# A helical minibinder against a prolyl-tRNA synthetase associated domain

An arginine projects from a strand of the target and, with another from a nearby helix, forms a positively charged patch. The target is a prolyl-tRNA synthetase associated domain-containing protein from Eubacteriales, and the binder is an 84-residue chain with an N-terminal loop and two helices.

Target sequence: MNMDTEKRVYETLDLLEIKYYKHEHIPVYTIEDADKLEIDLKGMLCKNLFLRNRKGDIHYLIILDENKRLDLKELAKQIGSSSLSFASEYRLFRYLGLAPGSVSPFGLINDKEKEVIVLMDRDIASAEIVNFHPNVNNVTLELSYDDFEKFIRWQKNQYSFVDI

Starting binder: QRQFRRRTTPAQRRYFTRKLREYRRKAQVIARKHRRRMNALLRRLGGRADTPAGKRAIARVEQRNQRAMNKLEDEYNPIMKEIH

Co-folded model of the target and the binder:
């Protein structure tokens, strides 16, 4: 089940000639699990938040440094949206084909209609290396930011930078 | 990734698990009602689904479901944050 979505990530990255380094590990659910891994990941660890407007007809995937805090009210003002809230697992599956706990920009491969709007925190463009799950939570992919942006551009979803 | 989840106690984890189950049960009810409502509408419309009036009727059923899901999501918003 998850193998097909993970395989499609690798196939897409290979098609785009994007170099990535794959770190396999046990699923990460808790702080204790993360501590047991003790994997020395290089680069920025990102978090990926799936949001919707009040009406629920516009969806955003925002990508930022895991150490930063997102103020939904300030983001809504910056992008000219009605109030923003976290999208449910129902919406995660419907729009990105993702399960909870595995939110990833690689889920954009499943957005055939290109409905999801991508918001990239400007700070991630300063990273040389970024890390994301390939739609499963027992693997982490390490790749250059430039190649990550190449993937985003290839997806054809509307995207823009924001200041968090 | 250790910082996207704060340390939680066993009691906090039990609380979140219970709330997530409550949300899922309510979401399933909403989804079943929507499926039944949409199926009944599509049977009634038949080929008229492509007409402007048919499209408006379909949009109204979709909007009703979207409002129901929005309301449920707002009630359980702290849990929605936790699944990210």
């Amino acid at each position: 089940m998850n193998m097909d979505t993970e395989k499609r990530v690798y196939e897409t990255l290979d098609l785009l000639e994007i170099k990535y380094y794959k770190h396999e590990h046990i699923p990460v659910y808790t702080i204790e699990d993360a501590d047991k891994l003790e994997i020395d990941l290089k680069g920025m660890l990102c978090k990926n938040l799936f949001l919707r407007n009040r009406k629920g007809d516009i969806h955003y995937l925002i990508i930022l440094d895991e150490n930063k805090r997102l103020d939904l009210k300030e983001l809504a003002k910056q992008i000219g949206s009605s109030s923003l809230s976290f999208a449910s697992e129902y919406r995660l599956f419907r729009y990105l084909g993702l399960a909870p706990g595995s939110v990833s920009p690689f889920g954009l491969i499943n957005d055939k209609e290109k409905e999801v709007i991508v918001l990239m925190d400007r700070d991630i463009a300063s990273a040389e290396i970024v890390n994301f799950h390939p739609n499963v939570n027992n693997v982490t992919l390490e790749l250059s930011y430039d190649d990550f942006e190449k993937f985003i551009r290839w997806q054809k979803n509307q995207y823009s930078f924001v200041d968090i | 990734q250790r910082q996207f989840r704060r340390r939680t106690t066993p009691a906090q984890r039990r609380y979140f698990t219970r709330k997530l189950r409550e949300y899922r049960r309510k979401a399933q009810v909403i989804a079943r009602k929507h499926r039944r409502r949409m199926n009944a509408l599509l049977r009634r419309l038949g080929g008229r689904a492509d007409t402007p009036a048919g499209k408006r009727a379909i949009a109204r059923v979709e909007q009703r479901n979207q409002r129901a899901m929005n309301k449920l999501e707002d009630e359980y918003n702290p849990i929605m944050k936790e699944i990210h």

All structures and outcomes here are computed predictions, not measurements. Each design makes replacements in the parent, the best binder up to that point.

## E73A and I83Y

The design with E73A and I83Y ranks worse than the starting binder. In the parent's second helix, Glu73 forms salt bridges with target Arg52 and Arg91, while Ile83 rests against target Glu89 and Pro100. The variant cannot be placed reliably, and the effects of its replacements cannot be separated.

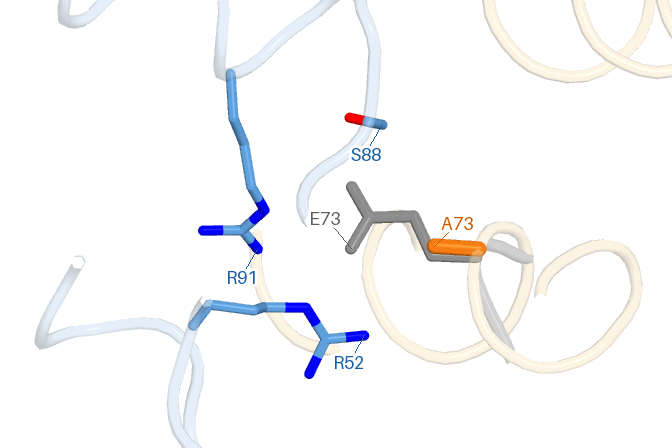
E73A overlaid on the parent's pose, with the old side chain gray, the new one orange and target Arg52, Ser88 and Arg91 blue. Dashes in these pictures mark polar contacts in a single prediction; the text follows the consensus of the predictions, so the two can differ.

## E73S

With E73S alone, predicted affinity decreases. Serine is short and neutral, so it probably cannot replace glutamate between the target arginines, although no dependable pose is available to confirm this.

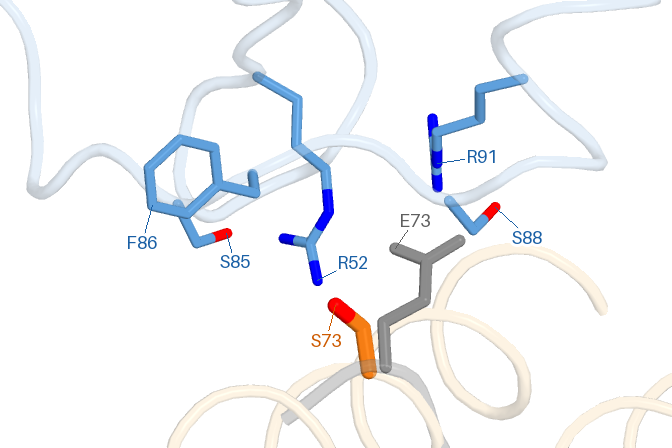
E73S overlaid on the parent's pose, near target Arg52, Ser88 and Arg91.

## R2Y and R24N

Combining R2Y and R24N gives a design that ranks far better and becomes the parent. In the binder's loop, Arg2 has no stable partner, whereas Tyr2 lies against target Val28 and Ala34. In the first helix, Asn24 gives up the salt bridge from Arg24 to target Glu89.

The binder shifts, bringing its Tyr23 against target Ser88, its Ala31 against target Tyr90 and its Glu62 into a salt bridge with target Arg94. An aromatic ring plausibly suits the nonpolar valine and alanine, but either replacement could drive the gain.

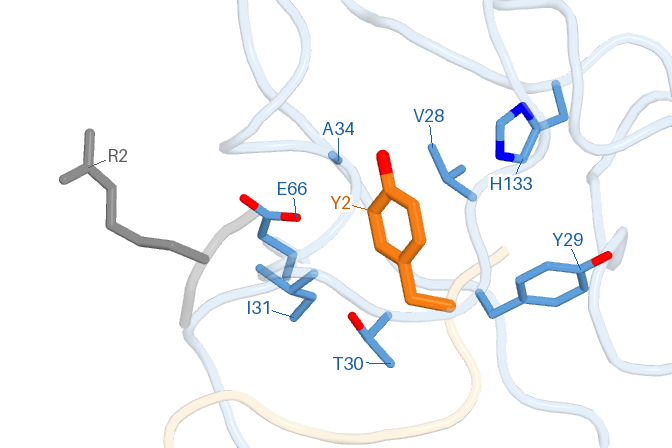
R2Y near target Val28, Tyr29 and Ala34, with the old binder overlaid on the new pose.

## Q1E and E73N

Under Q1E and E73N, the modelled interface deteriorates sharply. The parent's Gln1 touches target His133, and its Glu73 hydrogen-bonds to target Ser88 besides pairing with the arginines. The variant's placement is uncertain. Lost charge at position 73 is a likely cause, though Q1E may contribute.

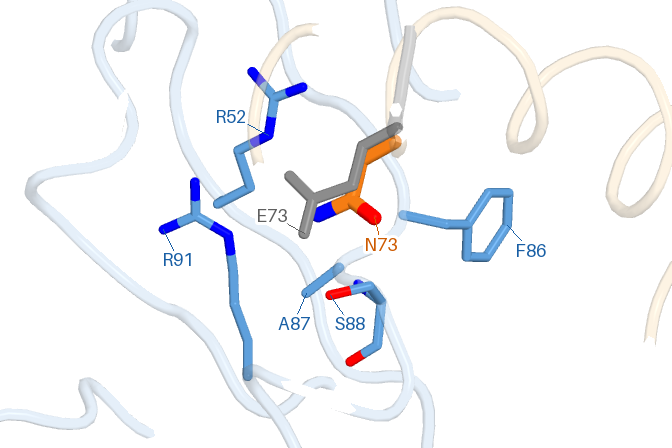
E73N overlaid on the parent's pose, beside target Arg52, Ser88 and Arg91.

## Q66N

Predicted affinity increases with Q66N, which is carried forward. In the second helix, Asn66 keeps glutamine's hydrogen bond to the backbone of target Lys55 and adds one to target Arg91. Binder Glu73 also settles against target Arg52. The shorter side chain seems to position its amide better for this polar patch.

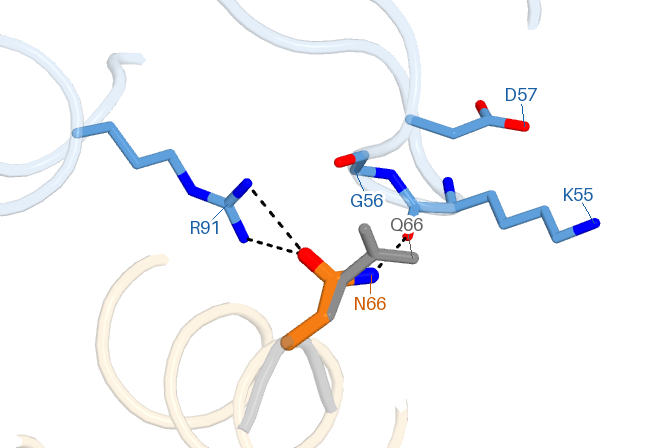
Q66N with target Lys55, Gly56 and Arg91.

## N66W

N66W scores below the new parent. Tryptophan leans on target Tyr90 and Arg91 but forfeits asparagine's hydrogen bonds, and binder Glu62 loses its salt bridge to target Arg94. The added bulk apparently does not repay those polar contacts.

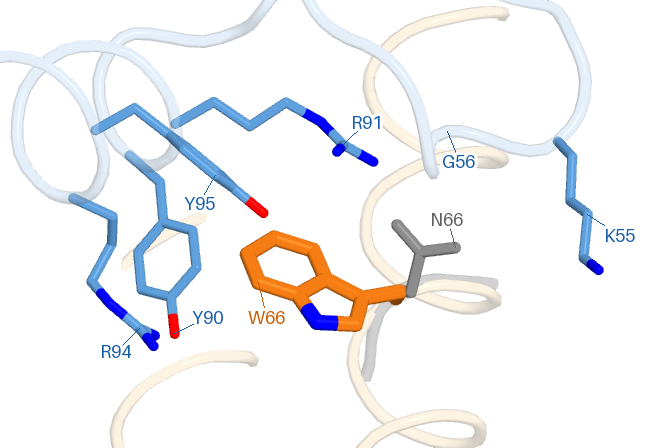
N66W among target Lys55, Tyr90, Arg91 and Arg94.

## F4Q and R5L

F4Q with R5L ranks about level with the parent, which stays. In the loop, Phe4 makes a backbone hydrogen bond to target Tyr29, whereas Gln4 only grazes target Leu49. Binder position 5 hardly reaches the target as either arginine or leucine. These side chains appear to contribute little.

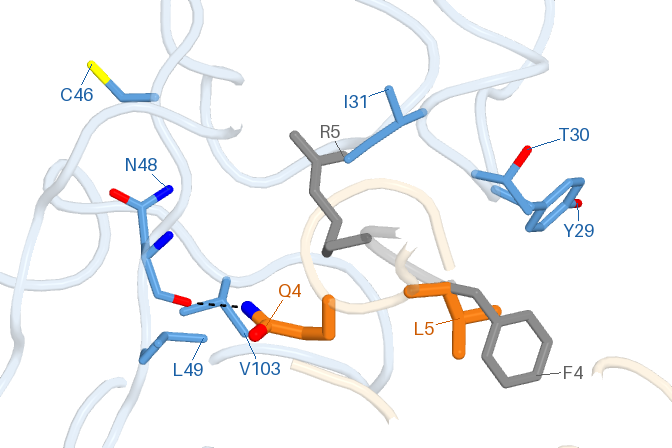
F4Q and R5L near target Tyr29, Ile31 and Leu49.

## R6W and E73Q

Predicted affinity decreases steeply with R6W and E73Q. Trp6 removes a positive charge near target Arg69, but the binder adopts a different pose, in which Gln73 leaves the arginine pair for target Leu84 and Ser85. Glutamine has glutamate's shape without its charge, which again suggests that charge matters, although Trp6 may share responsibility.

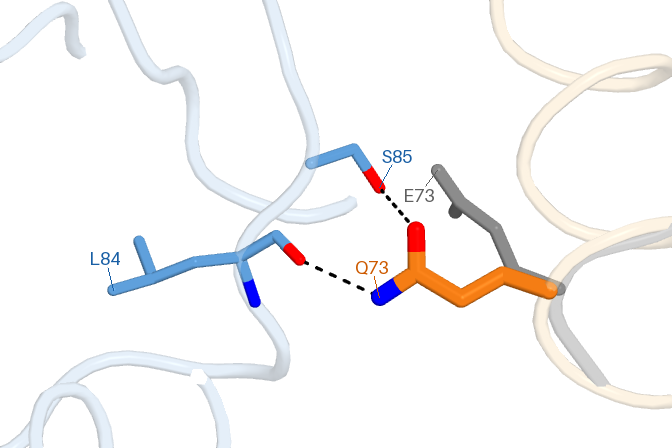
E73Q near target Leu84 and Ser85, with the old binder overlaid on the new pose.

## N77L and M80Y

Together, N77L and M80Y rank worse. Late in the second helix, Asn77 hydrogen-bonds to the backbone of target Phe86. Leu77 touches target Ser85 and Phe86 but cannot make that bond, while Tyr80 meets Phe86 as methionine does. The missing bond is a possible explanation.

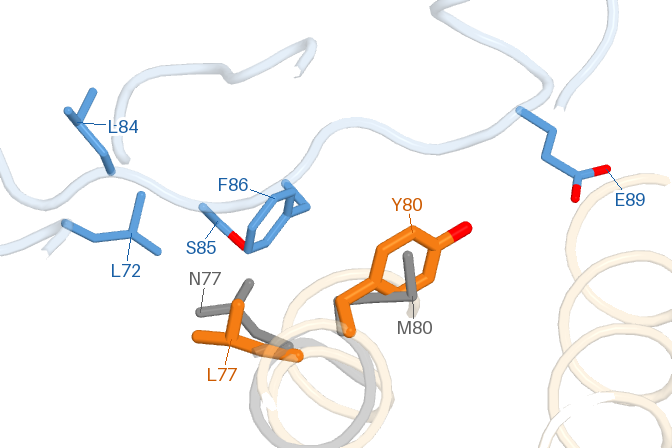
N77L and M80Y beside target Ser85 and Phe86.

## N70D and E73T

N70D and E73T leave predicted affinity about unchanged, and neither is kept. Thr73 retains only contact with target Ser88. One helical turn away, Asp70 forms salt bridges with target Arg52 and Arg91 in place of asparagine's hydrogen bonds, and the pose shifts. The arginine pair seems to need a carboxylate but to accept it from either position.

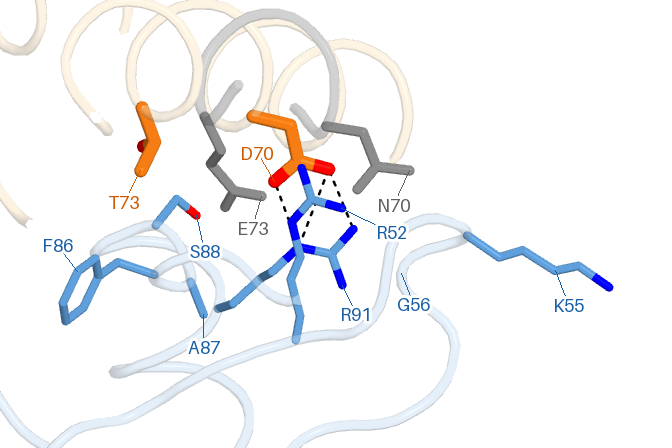
N70D and E73T with target Arg52, Ser88 and Arg91.

## T8L

The T8L design scores alongside the parent and is set aside. Threonine and leucine alike only brush target Glu32 from the binder's loop, so the change in polarity probably has little to act on.

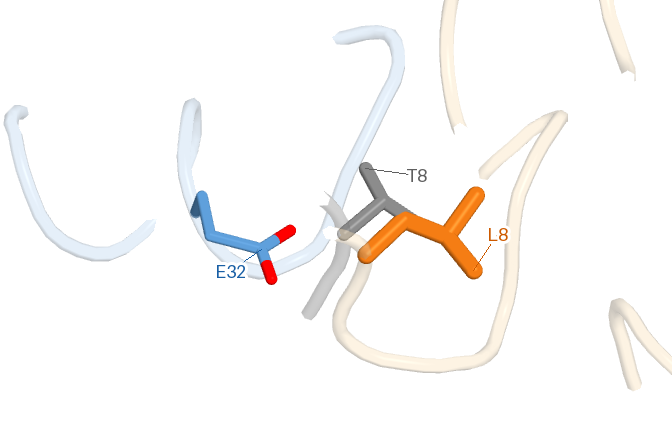
T8L near target Glu32.

## N77L

With N77L alone, the modelled interface deteriorates. Leucine again sits against target Ser85 and Phe86 without asparagine's hydrogen bond to the backbone, and contacts in the binder's loop rearrange. This replacement is therefore costly even without M80Y, probably because the target strand prefers a polar partner.

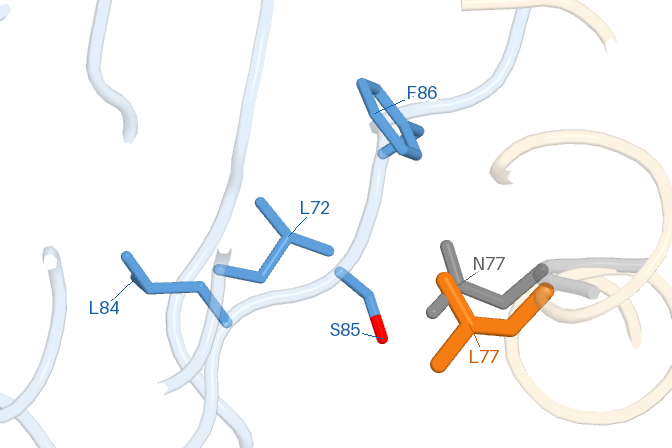
N77L beside target Leu84, Ser85 and Phe86.

## R7G and T8D

Pairing R7G with T8D makes little difference to the ranking, so the parent remains. Its Arg7 contacts target Ile31 and forms a salt bridge with target Asp35, while neither Gly7 nor Asp8 holds a lasting contact. Binder Arg6 takes over the pairing with Asp35, which may offset the loss.

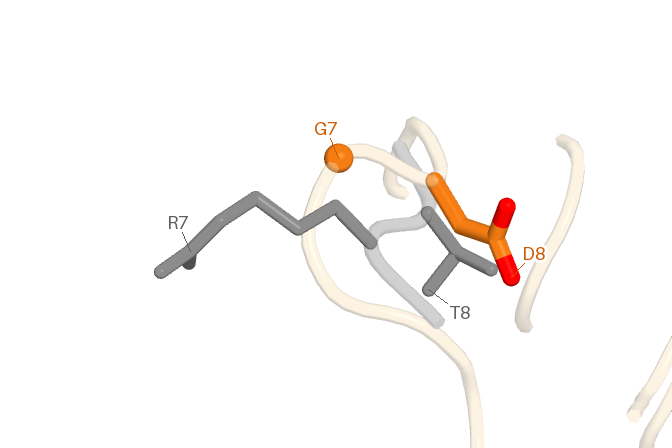
R7G and T8D, with the old binder overlaid on the new pose and no target residue close enough to draw.

## N70V and E73K

The design carrying N70V and E73K scores far below the parent. Valine lacks the amide through which binder Asn70 bonds to the target's basic patch, and lysine reverses the charge facing it. Repulsion is a reasonable inference, but there is no trustworthy pose to inspect.

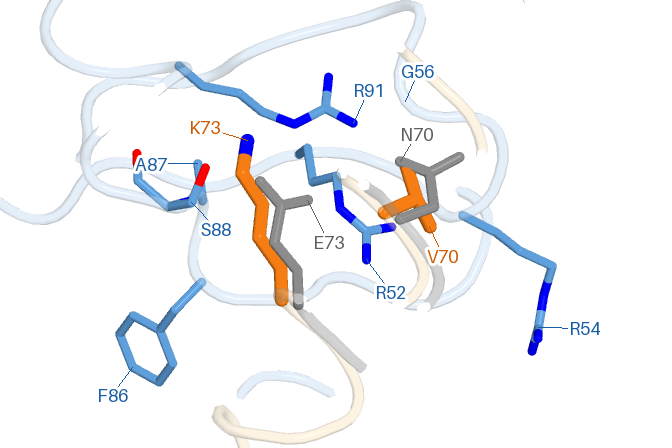
N70V and E73K overlaid on the parent's pose, near target Arg52, Ser88 and Arg91.

## N66E and M69V

Predicted affinity decreases with N66E and M69V. Glu66 gains salt bridges to target Arg91 and Arg94 but loses the bond to the target's Lys55 backbone. Val69 touches target Tyr90 as methionine does, while binder Tyr23 and Ala31 lose their packing. These losses may outweigh the new charge pairs, though neither replacement is tested alone.

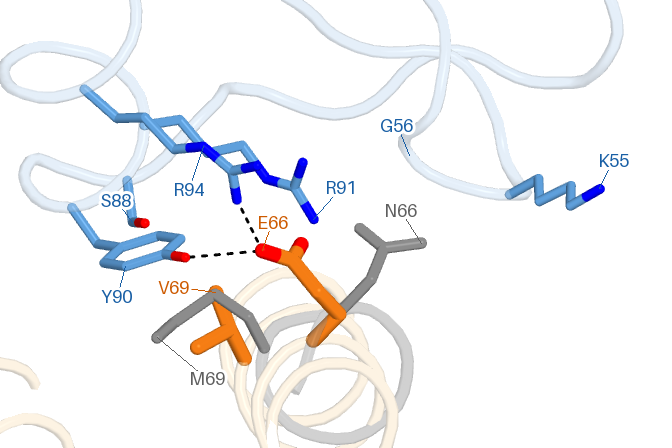
N66E and M69V among target Lys55, Tyr90, Arg91 and Arg94.

## R7G and R13M

The modelled interface improves with R7G and R13M, and both are kept. Gly7 trades the salt bridge with target Asp35 for a hydrogen bond from its backbone to target Glu32. In the first helix, Arg13 pairs with that same glutamate, whereas Met13 rests on target Thr30. Since R7G brings no gain alongside T8D, the benefit may come from Met13 or from the combination.

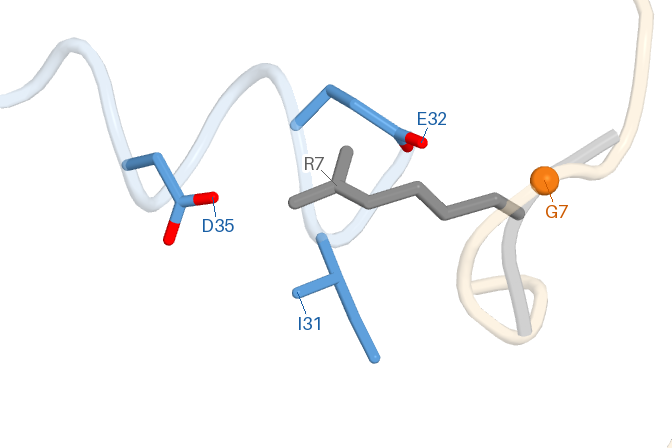
R7G with target Ile31, Glu32 and Asp35.

## R2Y, R7G, R13M, R24N and Q66N together

The best design overall carries these five replacements. It ranks far better than the starting binder, and its interface is predicted with confidence.

Final binder: QYQFRRGTTPAQMRYFTRKLREYNRKAQVIARKHRRRMNALLRRLGGRADTPAGKRAIARVEQRNNRAMNKLEDEYNPIMKEIH

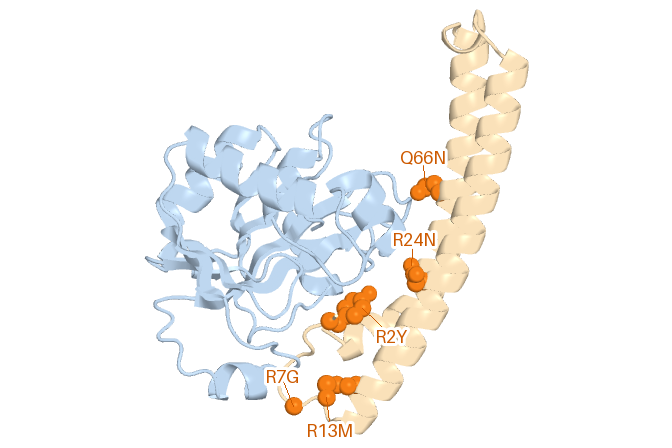
The final complex, with the target pale blue, the binder pale orange and side chains that differ from the start as orange spheres.

The predictions chiefly favor a carboxylate facing target Arg52 and Arg91. Binder Glu73 supplies it, and Asp70 paired with Thr73 does about as well. Around it, the favored binder residues are short amides that reach the target backbone: Asn66 and Asn70 at Lys55, and Asn77 at Phe86. Binder Tyr23, Ala31, Met69 and Met80 add packing, and Glu62 pairs with target Arg94.

Toward the binder's N-terminus, the predictions favor Tyr2 with Asn24 and Gly7 with Met13, each supported only as a pair. Loop contacts are changeable, with Tyr2 ending up at target Glu89 and Gly101, and binder positions 4, 5 and 8 tolerate the replacements tried. The predictions disfavor removing the charge at 73 without a nearby substitute, reversing it, or putting tryptophan at 66 or leucine at 77.